User: The target is a bacteriophage protein from Pseudomonadota, possibly a single domain of it: MISLKPLIEHLTPKPAGFDGLWFRQVAGAAEFARIRPEALPLPACWIVRAADKVQHAGERAENVTLAFDVVIAIENVRSHAQGETDDTLLKYRQAVKALLLGWEIEADIKPIKFGGGQVLEYTDGDLYWRDRYGFEALITNYLPDPPAFDRLNYVGEKL

The starting design is a 63-residue minibinder: MTFDEEFARLERVSKQPITPEVIAEVERLARRLASRARRDGNLARLDNTIFVHHMFRRRVARQ

Predicted starting complex, target first:
């Protein structure tokens, strides 16, 4: 489990060179749950946690794949042609990908990878699109050398 | 019923034509799934339940 805060902070400022309106809000599900759905200003970027996958990397280490979804919500009302909404979506998707792909959240975390996208909702008023991202983290539990005199305390050897 | 089975039902019902019965069922499922996810400490399940519920409520509001 990771904090969403670094992701939200990384995505909140308008990127240099982005042409047009950036996300009015970047937040996790808890913050968006407090907003009446009809009052949510668009475009918005919603960070949704996905399930982790754990792979054993050794006796005292786990390799964890951490996944999250970036949900882009934009209005479909500005466009009278389906192609304009699709072009607007692509612009946001590409900008988010440029901010995330290859980014290391912390020094010991592998770079973020893209896991594909799909439409969630495409109506006469709204488009919600989900892009999945992930990264691998090696979580270790290396203990200090055990005391020479206490052989009964071998916590961590009985996995 | 497993969480995943009920969540799949929430997703299906939330895409149905909006009626008072669909609204009631979505609210019931969303409340139950969110409560279950909170008890289990499963933030991914909670986030996804909240999000599906939000999309449905916005669909209802724009109707």
């Amino acid at each position: 489990m990771i904090s969403l805060k670094p992701l939200i902070e990384h995505l909140t400022p308008k990127p240099a060179g982005f042409d047009g309106l950036w996300f009015r809000q970047v937040a996790g599900a808890a913050e968006f749950a407090r907003i009446r759905p009809e009052a949510l200003p668009l475009p918005a970027c919603w960070i949704v946690r996905a399930a982790d996958k754990v792979q054993h990397a050794g006796e005292r280490a786990e390799n964890v794949t951490l996944a999250f979804d970036v949900v882009i919500a934009i209005e479909n009302v500005r466009s009278h042609a389906q192609g304009e909404t699709d072009d607007t979506l692509l612009k946001y998707r590409q900008a988010v990908k440029a901010l995330l792909l290859g980014w290391e959240i912390e020094a010991d975390i592998k770079p973020i990878k893209f896991g594909g996208g799909q439409v969630l909702e495409y109506t006469d008023g709204d488009l919600y699109w989900r892009d999945r991202y992930g990264f691998e983290a090696l979580i270790t539990n290396y203990l200090p050398d055990p005391p020479a005199f206490d052989r009964l305390n071998y916590v961590g050897e009985k996995l | 019923m497993t969480f995943d089975e009920e969540f799949a039902r929430l997703e299906r019902v939330s895409k149905q034509p909006i009626t008072p019965e669909v609204i009631a069922e979505v609210e019931r499922l969303a409340r139950r799934l969110a409560s279950r996810a909170r008890r289990d400490g499963n933030l991914a399940r909670l986030d996804n339940t909240i999000f599906v519920h939000h999309m449905f409520r916005r669909r209802v509001a724009r109707q």

Where do they meet?

Advisor: The binder's third helix lies across target strands bearing Trp46, Arg49, Val71, Leu120 and Tyr128, flanked by a helix with Ala29 and Ala33 and loops with Pro37 and Asp126. All structures and outcomes here come from prediction, with nothing measured. Each mutant is compared with the parent sequence, meaning the best design so far.

User: What happens with binder alanine 44 to phenylalanine and phenylalanine 51 to tyrosine?

Advisor: Predicted binding is far weaker. In the parent, Ala44 touches the target's Arg49 and Ala50, while Phe51 sits among its Trp46, Val71, Leu120 and Tyr128. The mutant has no reliable placement. Burying a hydroxyl in that greasy pocket could be costly, though either swap may be responsible.

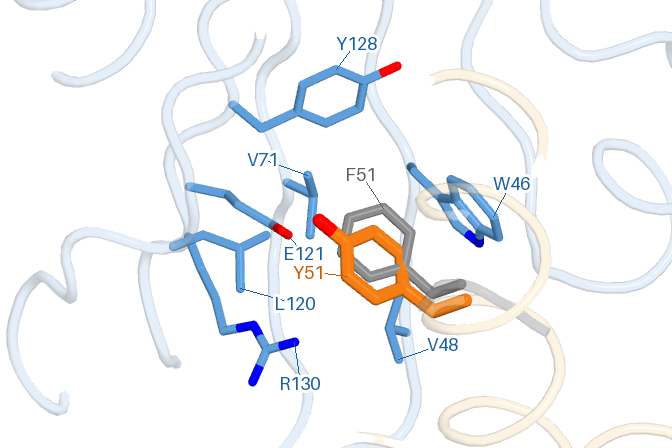
Phenylalanine 51 to tyrosine near target Trp46, Val71, Leu120 and Tyr128, with the old side chain gray, the new orange and target residues blue. Each close-up shows one of several predicted models, with close polar atoms joined by dashes; the description keeps to bonds found in a majority of the models.

User: And leucine 43 to proline with arginine 58 to glutamate?

Advisor: The pair is predicted to be very harmful, leaving the binder's position uncertain. The parent's Leu43 rests against target Met1 and Arg49. Its Arg58 hydrogen-bonds to the backbone of target Pro37 and forms a salt bridge with Asp126. Proline may disrupt the helix, and glutamate would face a like charge.

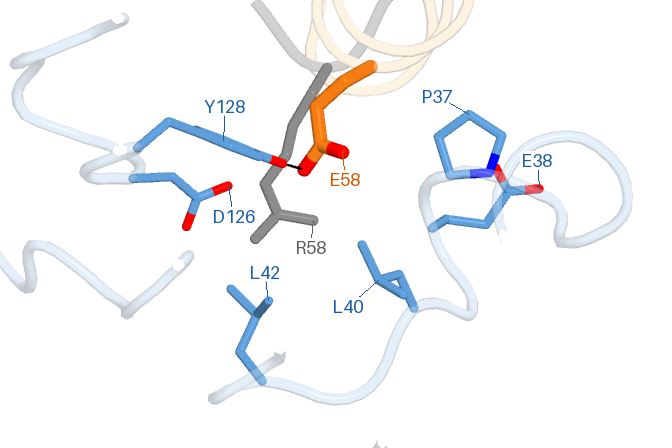
Arginine 58 to glutamate near target Pro37, Asp126 and Tyr128.

User: What about arginine 57 to glutamine with arginine 58 to glutamate?

Advisor: This ranks far lower, with no dependable bound structure. Binder Arg57 normally leans on target Pro37. Glutamate 58 now features in two heavy losses, which suggests repulsion from target Asp126, although neither mutant isolates it.

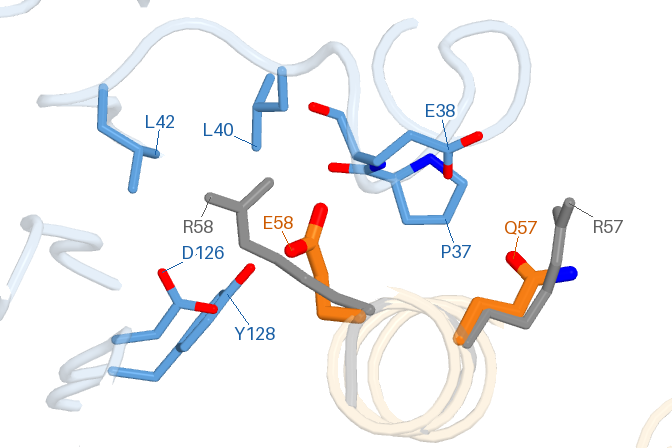
Arginine 57 to glutamine and arginine 58 to glutamate, overlaid on the parent's pose near target Pro37 and Asp126.

User: How do asparagine 48 to leucine and phenylalanine 51 to isoleucine fare?

Advisor: Together they are predicted to be neutral, so the parent stays. Binder Leu48 loses asparagine's hydrogen bond to the backbone of target Arg49. Ile51 keeps target Trp46 and picks up Val48, but no longer reaches Val71, Leu120 or Tyr128. Apparently a smaller nonpolar group can serve here, and the hydrogen bond is dispensable in this pairing.

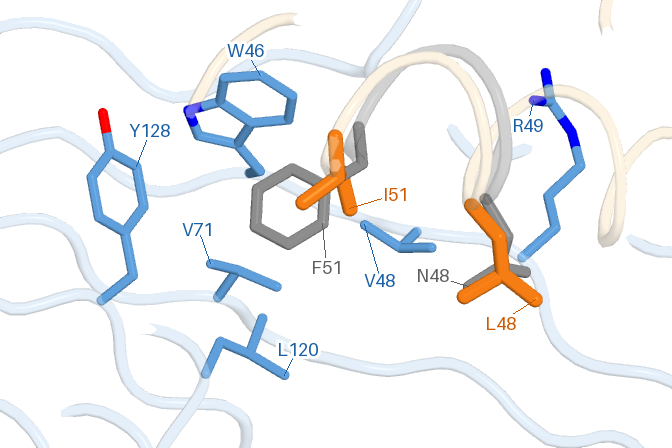
Asparagine 48 to leucine and phenylalanine 51 to isoleucine near target Trp46, Val48 and Arg49.

User: Take aspartate 47 to histidine with phenylalanine 51 to glutamine.

Advisor: That is computed to be strongly unfavorable, and no clear binding mode emerges. The parent's Asp47 touches target Ala29 and Val48 and holds Arg49 through both a salt bridge and a backbone hydrogen bond. Histidine removes the negative charge, while glutamine brings a polar amide to the hydrophobic pocket. Either could explain the loss.

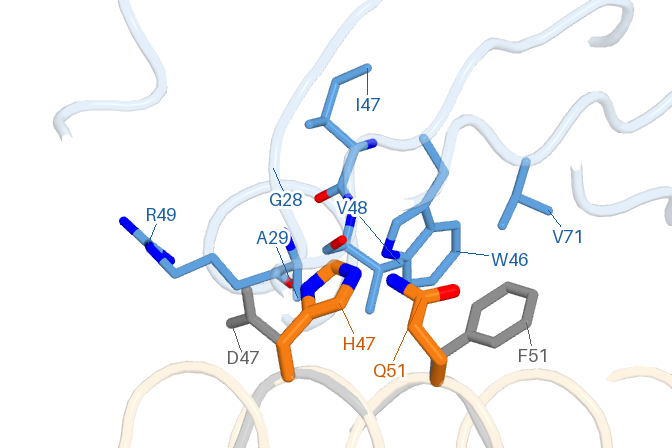
Aspartate 47 to histidine and phenylalanine 51 to glutamine, overlaid on the parent's pose near target Trp46, Arg49 and Val71.

User: What of leucine 43 to aspartate and alanine 44 to tyrosine?

Advisor: Predicted binding is weaker. Binder Asp43 keeps target Arg49 but loses Met1. Tyr44 extends alanine's reach to target Ala51 and Asp52, hydrogen-bonding to the latter, while binder Asp47 slips off target Val48. The added contacts may not repay the lost nonpolar packing.

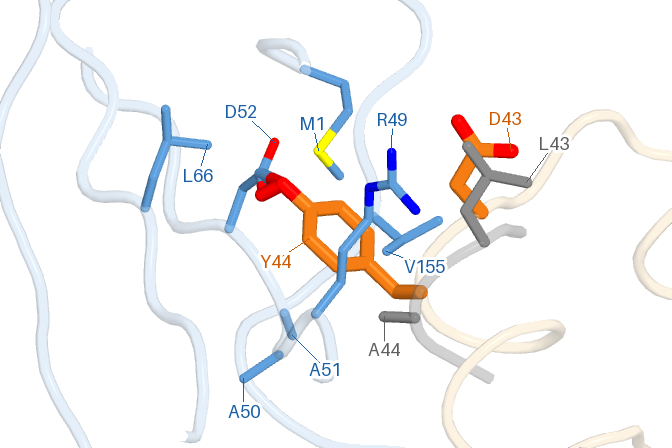
Leucine 43 to aspartate and alanine 44 to tyrosine near target Met1, Arg49 and Asp52.

User: And methionine 55 to isoleucine with alanine 61 to histidine?

Advisor: These are predicted to be harmless, without any clear gain, and are not kept. Binder Ile55 stays on target Tyr128 and trades Leu120 for Glu121. His61 touches target Glu38, as alanine does. Such an even exchange fits the unchanged result.

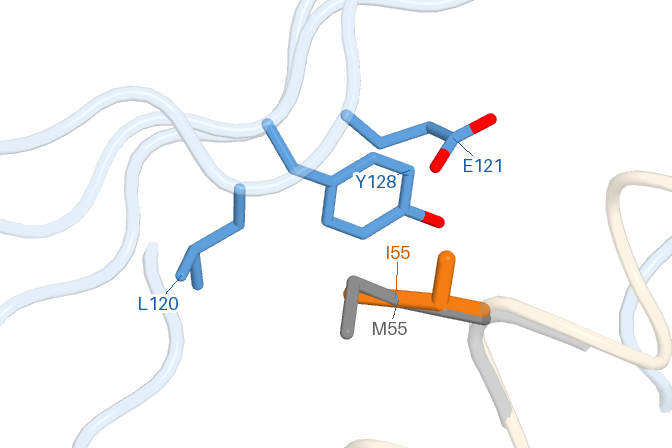
Methionine 55 to isoleucine near target Leu120, Glu121 and Tyr128.

User: How about phenylalanine 51 to aspartate and arginine 58 to tyrosine?

Advisor: The mutant ranks much lower and cannot be placed with confidence. Aspartate would bury a charge beside target Trp46 and Val71, and tyrosine cannot replace arginine's salt bridge to target Asp126. Both are plausible causes.

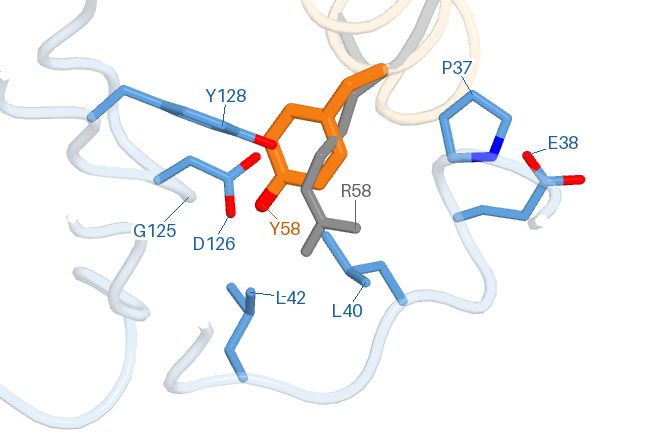
Arginine 58 to tyrosine, overlaid on the parent's pose near target Pro37, Asp126 and Tyr128.

User: What do isoleucine 50 to phenylalanine and methionine 55 to threonine do?

Advisor: They are predicted to be deleterious. Binder Phe50 adds target Ala30 to the existing Ala29 and Ala33 contacts, but Thr55 loses Leu120 and keeps only Tyr128. Binder His54 also leaves target Tyr128 and hydrogen-bonds to the Phe32 backbone. Threonine may be too short, or phenylalanine too bulky for the alanine patch.

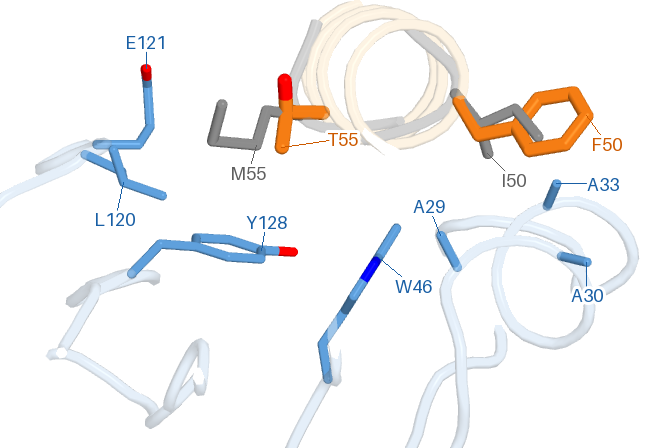
Isoleucine 50 to phenylalanine and methionine 55 to threonine near target Ala29, Ala30, Ala33 and Tyr128.

User: And isoleucine 50 to leucine with methionine 55 to arginine?

Advisor: Predicted binding is stronger, and both swaps enter the parent sequence. Binder Leu50 covers target Ala29, Ala30 and Ala33. Arg55 gives up target Leu120 but lies along Tyr128 and reaches Glu121, where its positive charge plausibly helps. Binder His54 again loses target Tyr128, so that change alone does not decide the outcome. Neither swap can be credited separately.

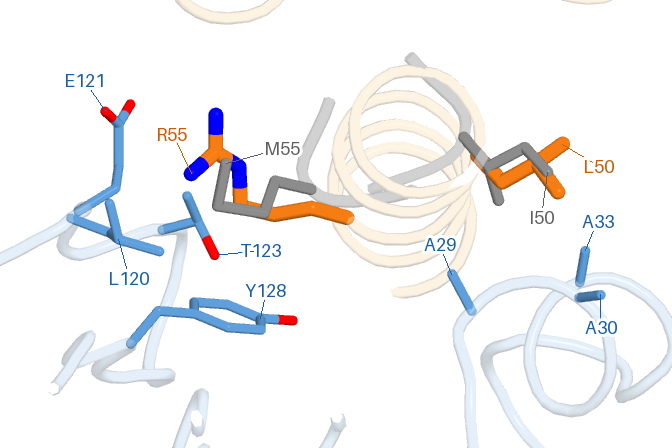
Isoleucine 50 to leucine and methionine 55 to arginine near target Ala29, Ala30, Glu121 and Tyr128.

User: What about histidine 54 to isoleucine and alanine 61 to tyrosine?

Advisor: The combination is computed to be highly unfavorable, with no trustworthy pose. The parent's His54 bonds to the backbone of target Phe32 and lies against Pro37 and Trp46, where branched isoleucine may fit less well than a flat ring. Tyrosine could also crowd target Glu38, although histidine at 61 is tolerated in an earlier pairing.

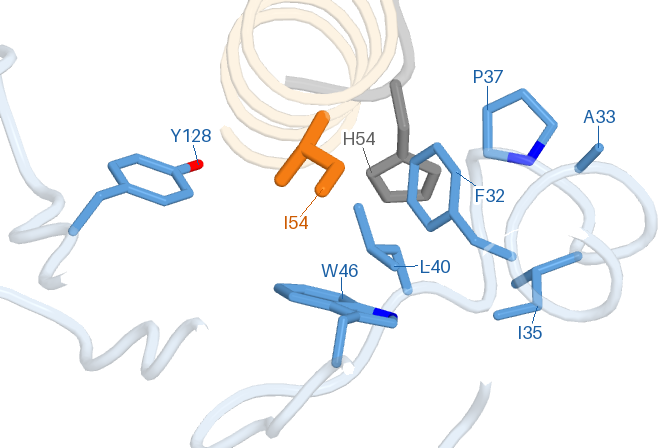
Histidine 54 to isoleucine near target Phe32, Pro37 and Trp46.

User: Consider asparagine 48 to glutamate with arginine 59 to alanine.

Advisor: Predicted binding is much weaker, and the placement is unresolved. Binder Asn48 bonds to the backbone of target Arg49, and Arg59 now touches target Thr123. Since the leucine 48 mutant does without that bond, the likelier problems are the new negative charge or the missing arginine.

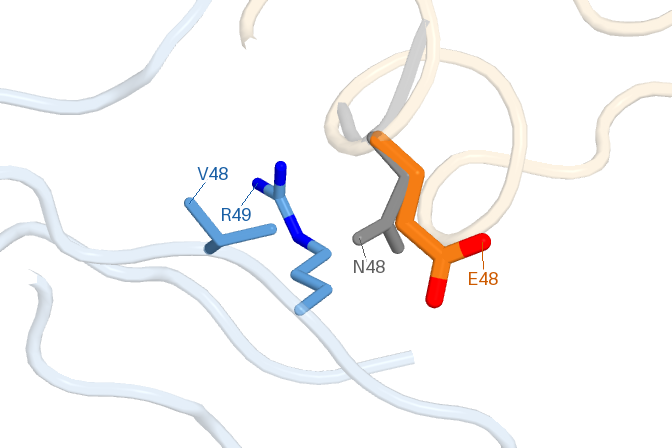
Asparagine 48 to glutamate, overlaid on the parent's pose near target Val48 and Arg49.

User: And isoleucine 18 to leucine with arginine 59 to serine?

Advisor: This too ranks far lower and lacks a convincing pose. Binder Ile18 sits in a loop with no lasting target contact, while serine probably cannot reach target Thr123. Two losses sharing a shortened position 59 point toward that arginine, but an effect of Leu18 on the fold remains possible.

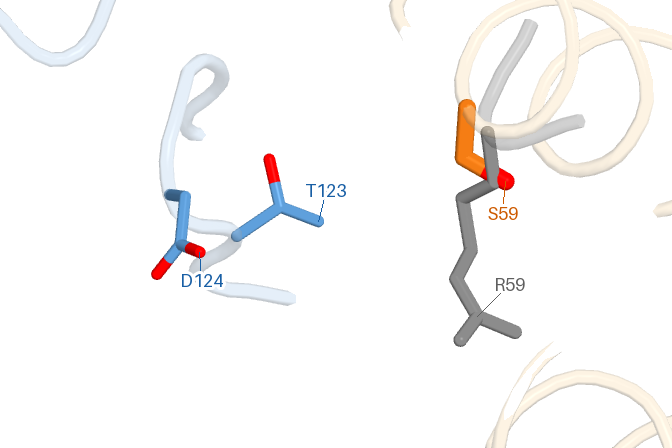
Arginine 59 to serine near target Thr123 and Asp124.

User: How do alanine 44 to valine and phenylalanine 51 to histidine compare?

Advisor: They are predicted to be strongly deleterious, with no settled arrangement. Valine adds a branch close to target Arg49 and Ala50, and suits helices less than alanine. Histidine keeps a ring but brings polar nitrogens toward target Val71 and Leu120, which may disfavor burial.

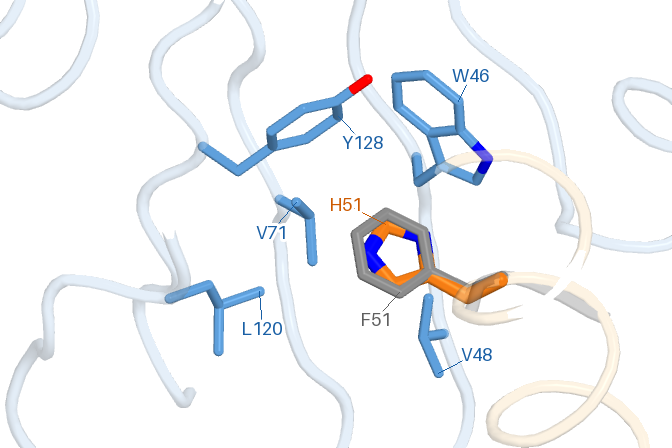
Phenylalanine 51 to histidine, overlaid on the parent's pose near target Trp46, Val71 and Leu120.

User: What about leucine 43 to valine with phenylalanine 51 to tyrosine?

Advisor: The pair is predicted to be very harmful, and the complex is again uncertain. Valine may fall short of target Met1. Tyrosine 51 accompanies a large loss with two different partners, suggesting that the target's pocket accommodates even one hydroxyl poorly.

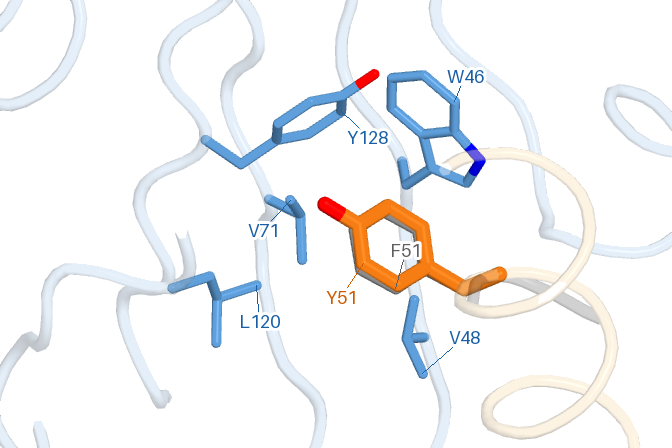
Phenylalanine 51 to tyrosine, overlaid on the parent's pose near target Trp46, Leu120 and Tyr128.

User: And leucine 43 to phenylalanine with arginine 55 to alanine?

Advisor: Predicted binding becomes far weaker, without a reliable pose. Alanine removes the side chain that spans target Glu121 and Tyr128, while phenylalanine may fit awkwardly between target Met1 and Arg49. The two effects cannot be separated.

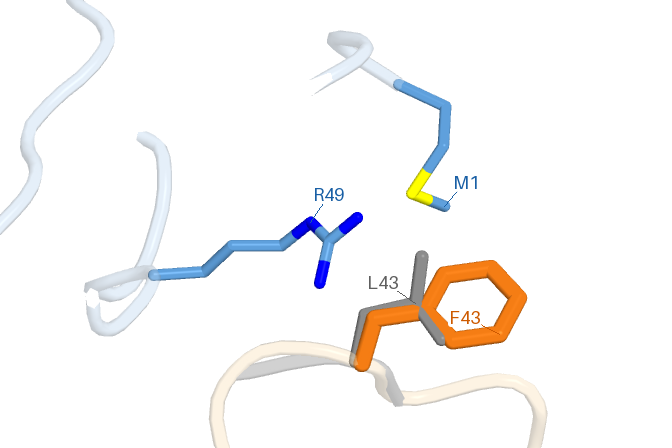
Leucine 43 to phenylalanine, overlaid on the parent's pose near target Met1 and Arg49.

User: What happens with asparagine 48 to glutamine and histidine 54 to phenylalanine?

Advisor: These are predicted to be beneficial, and both join the parent sequence. Binder Gln48 preserves the hydrogen bond to the backbone of target Arg49. Phe54 gives up histidine's hydrogen bond but nestles among target Phe32, Pro37, Leu40 and Trp46. Nearby, binder Arg58 shifts its packing from target Pro37 and Leu42 to Leu40, losing a backbone bond there, and binder Ala61 meets Pro37. Fuller hydrophobic burial is a plausible reason, though glutamine may contribute.

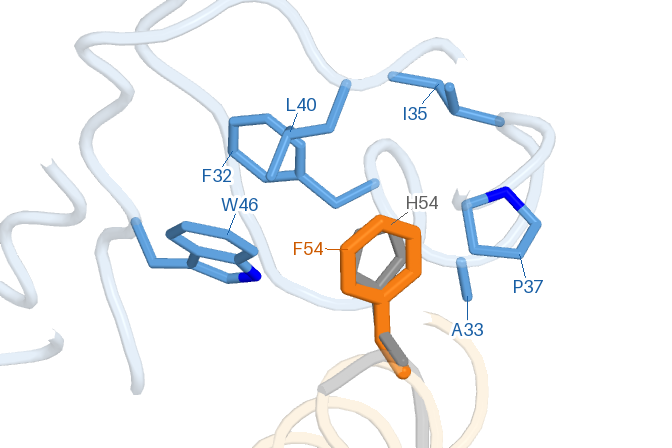
Histidine 54 to phenylalanine near target Phe32, Pro37, Leu40 and Trp46.

User: And arginine 38 to lysine with phenylalanine 54 to arginine?

Advisor: That mutant ranks far lower and has no credible placement. Binder Arg38, in the second helix, makes no persistent target contact, and lysine keeps its charge. The likelier cause is replacing the ring at 54 with a charged chain in the target's nonpolar hollow.

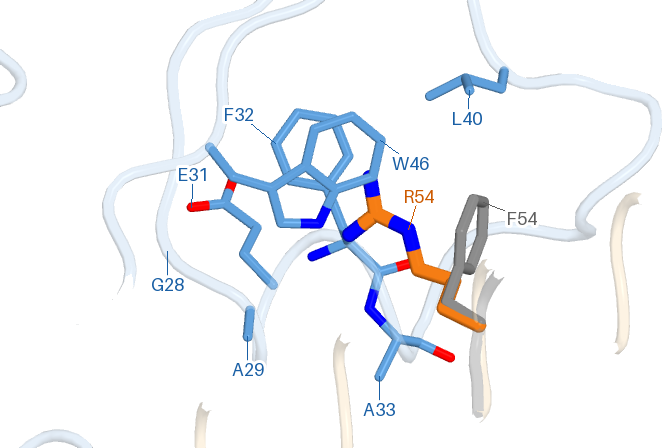
Phenylalanine 54 to arginine, overlaid on the parent's pose near target Phe32, Leu40 and Trp46.

User: Which design comes out best overall?

Advisor: The one carrying Gln48, Leu50, Phe54 and Arg55, which ranks far higher than the start and has a confidently predicted interface: MTFDEEFARLERVSKQPITPEVIAEVERLARRLASRARRDGNLARLDQTLFVHFRFRRRVARQ

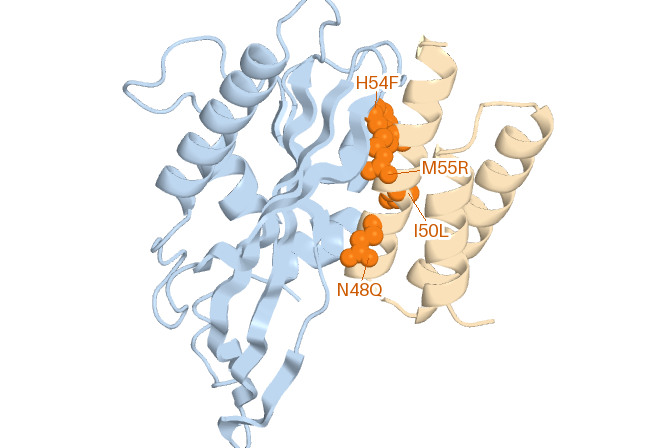
The final complex, with the target pale blue, the binder pale orange and side chains differing from the start as orange spheres.

User: So what does this target want from a binder?

Advisor: The predictions favor a helix with a hydrophobic center and charged flanks. At the center, binder Phe51 fills the pocket of target Trp46, Val71, Leu120 and Tyr128, with isoleucine apparently tolerated. Binder Phe54 occupies the adjoining hollow by target Phe32 and Leu40, and Leu50 covers target Ala29 and Ala30.

On one flank, they favor binder Asp47 paired with target Arg49, a neutral amide at 48, leucine at 43 and a small residue at 44. On the other, they favor arginines: in the final model, binder Arg55 and Arg59 form salt bridges with target Glu121, Arg58 and Arg62 do so with Asp126, and Arg57 bonds to the Ala33 backbone.

They disfavor polar groups at binder position 51, isoleucine or arginine at 54, loss of the charge at 47 or 58, and short side chains at 55 or 59. Because every mutant carries two swaps, these preferences for individual positions remain inferences.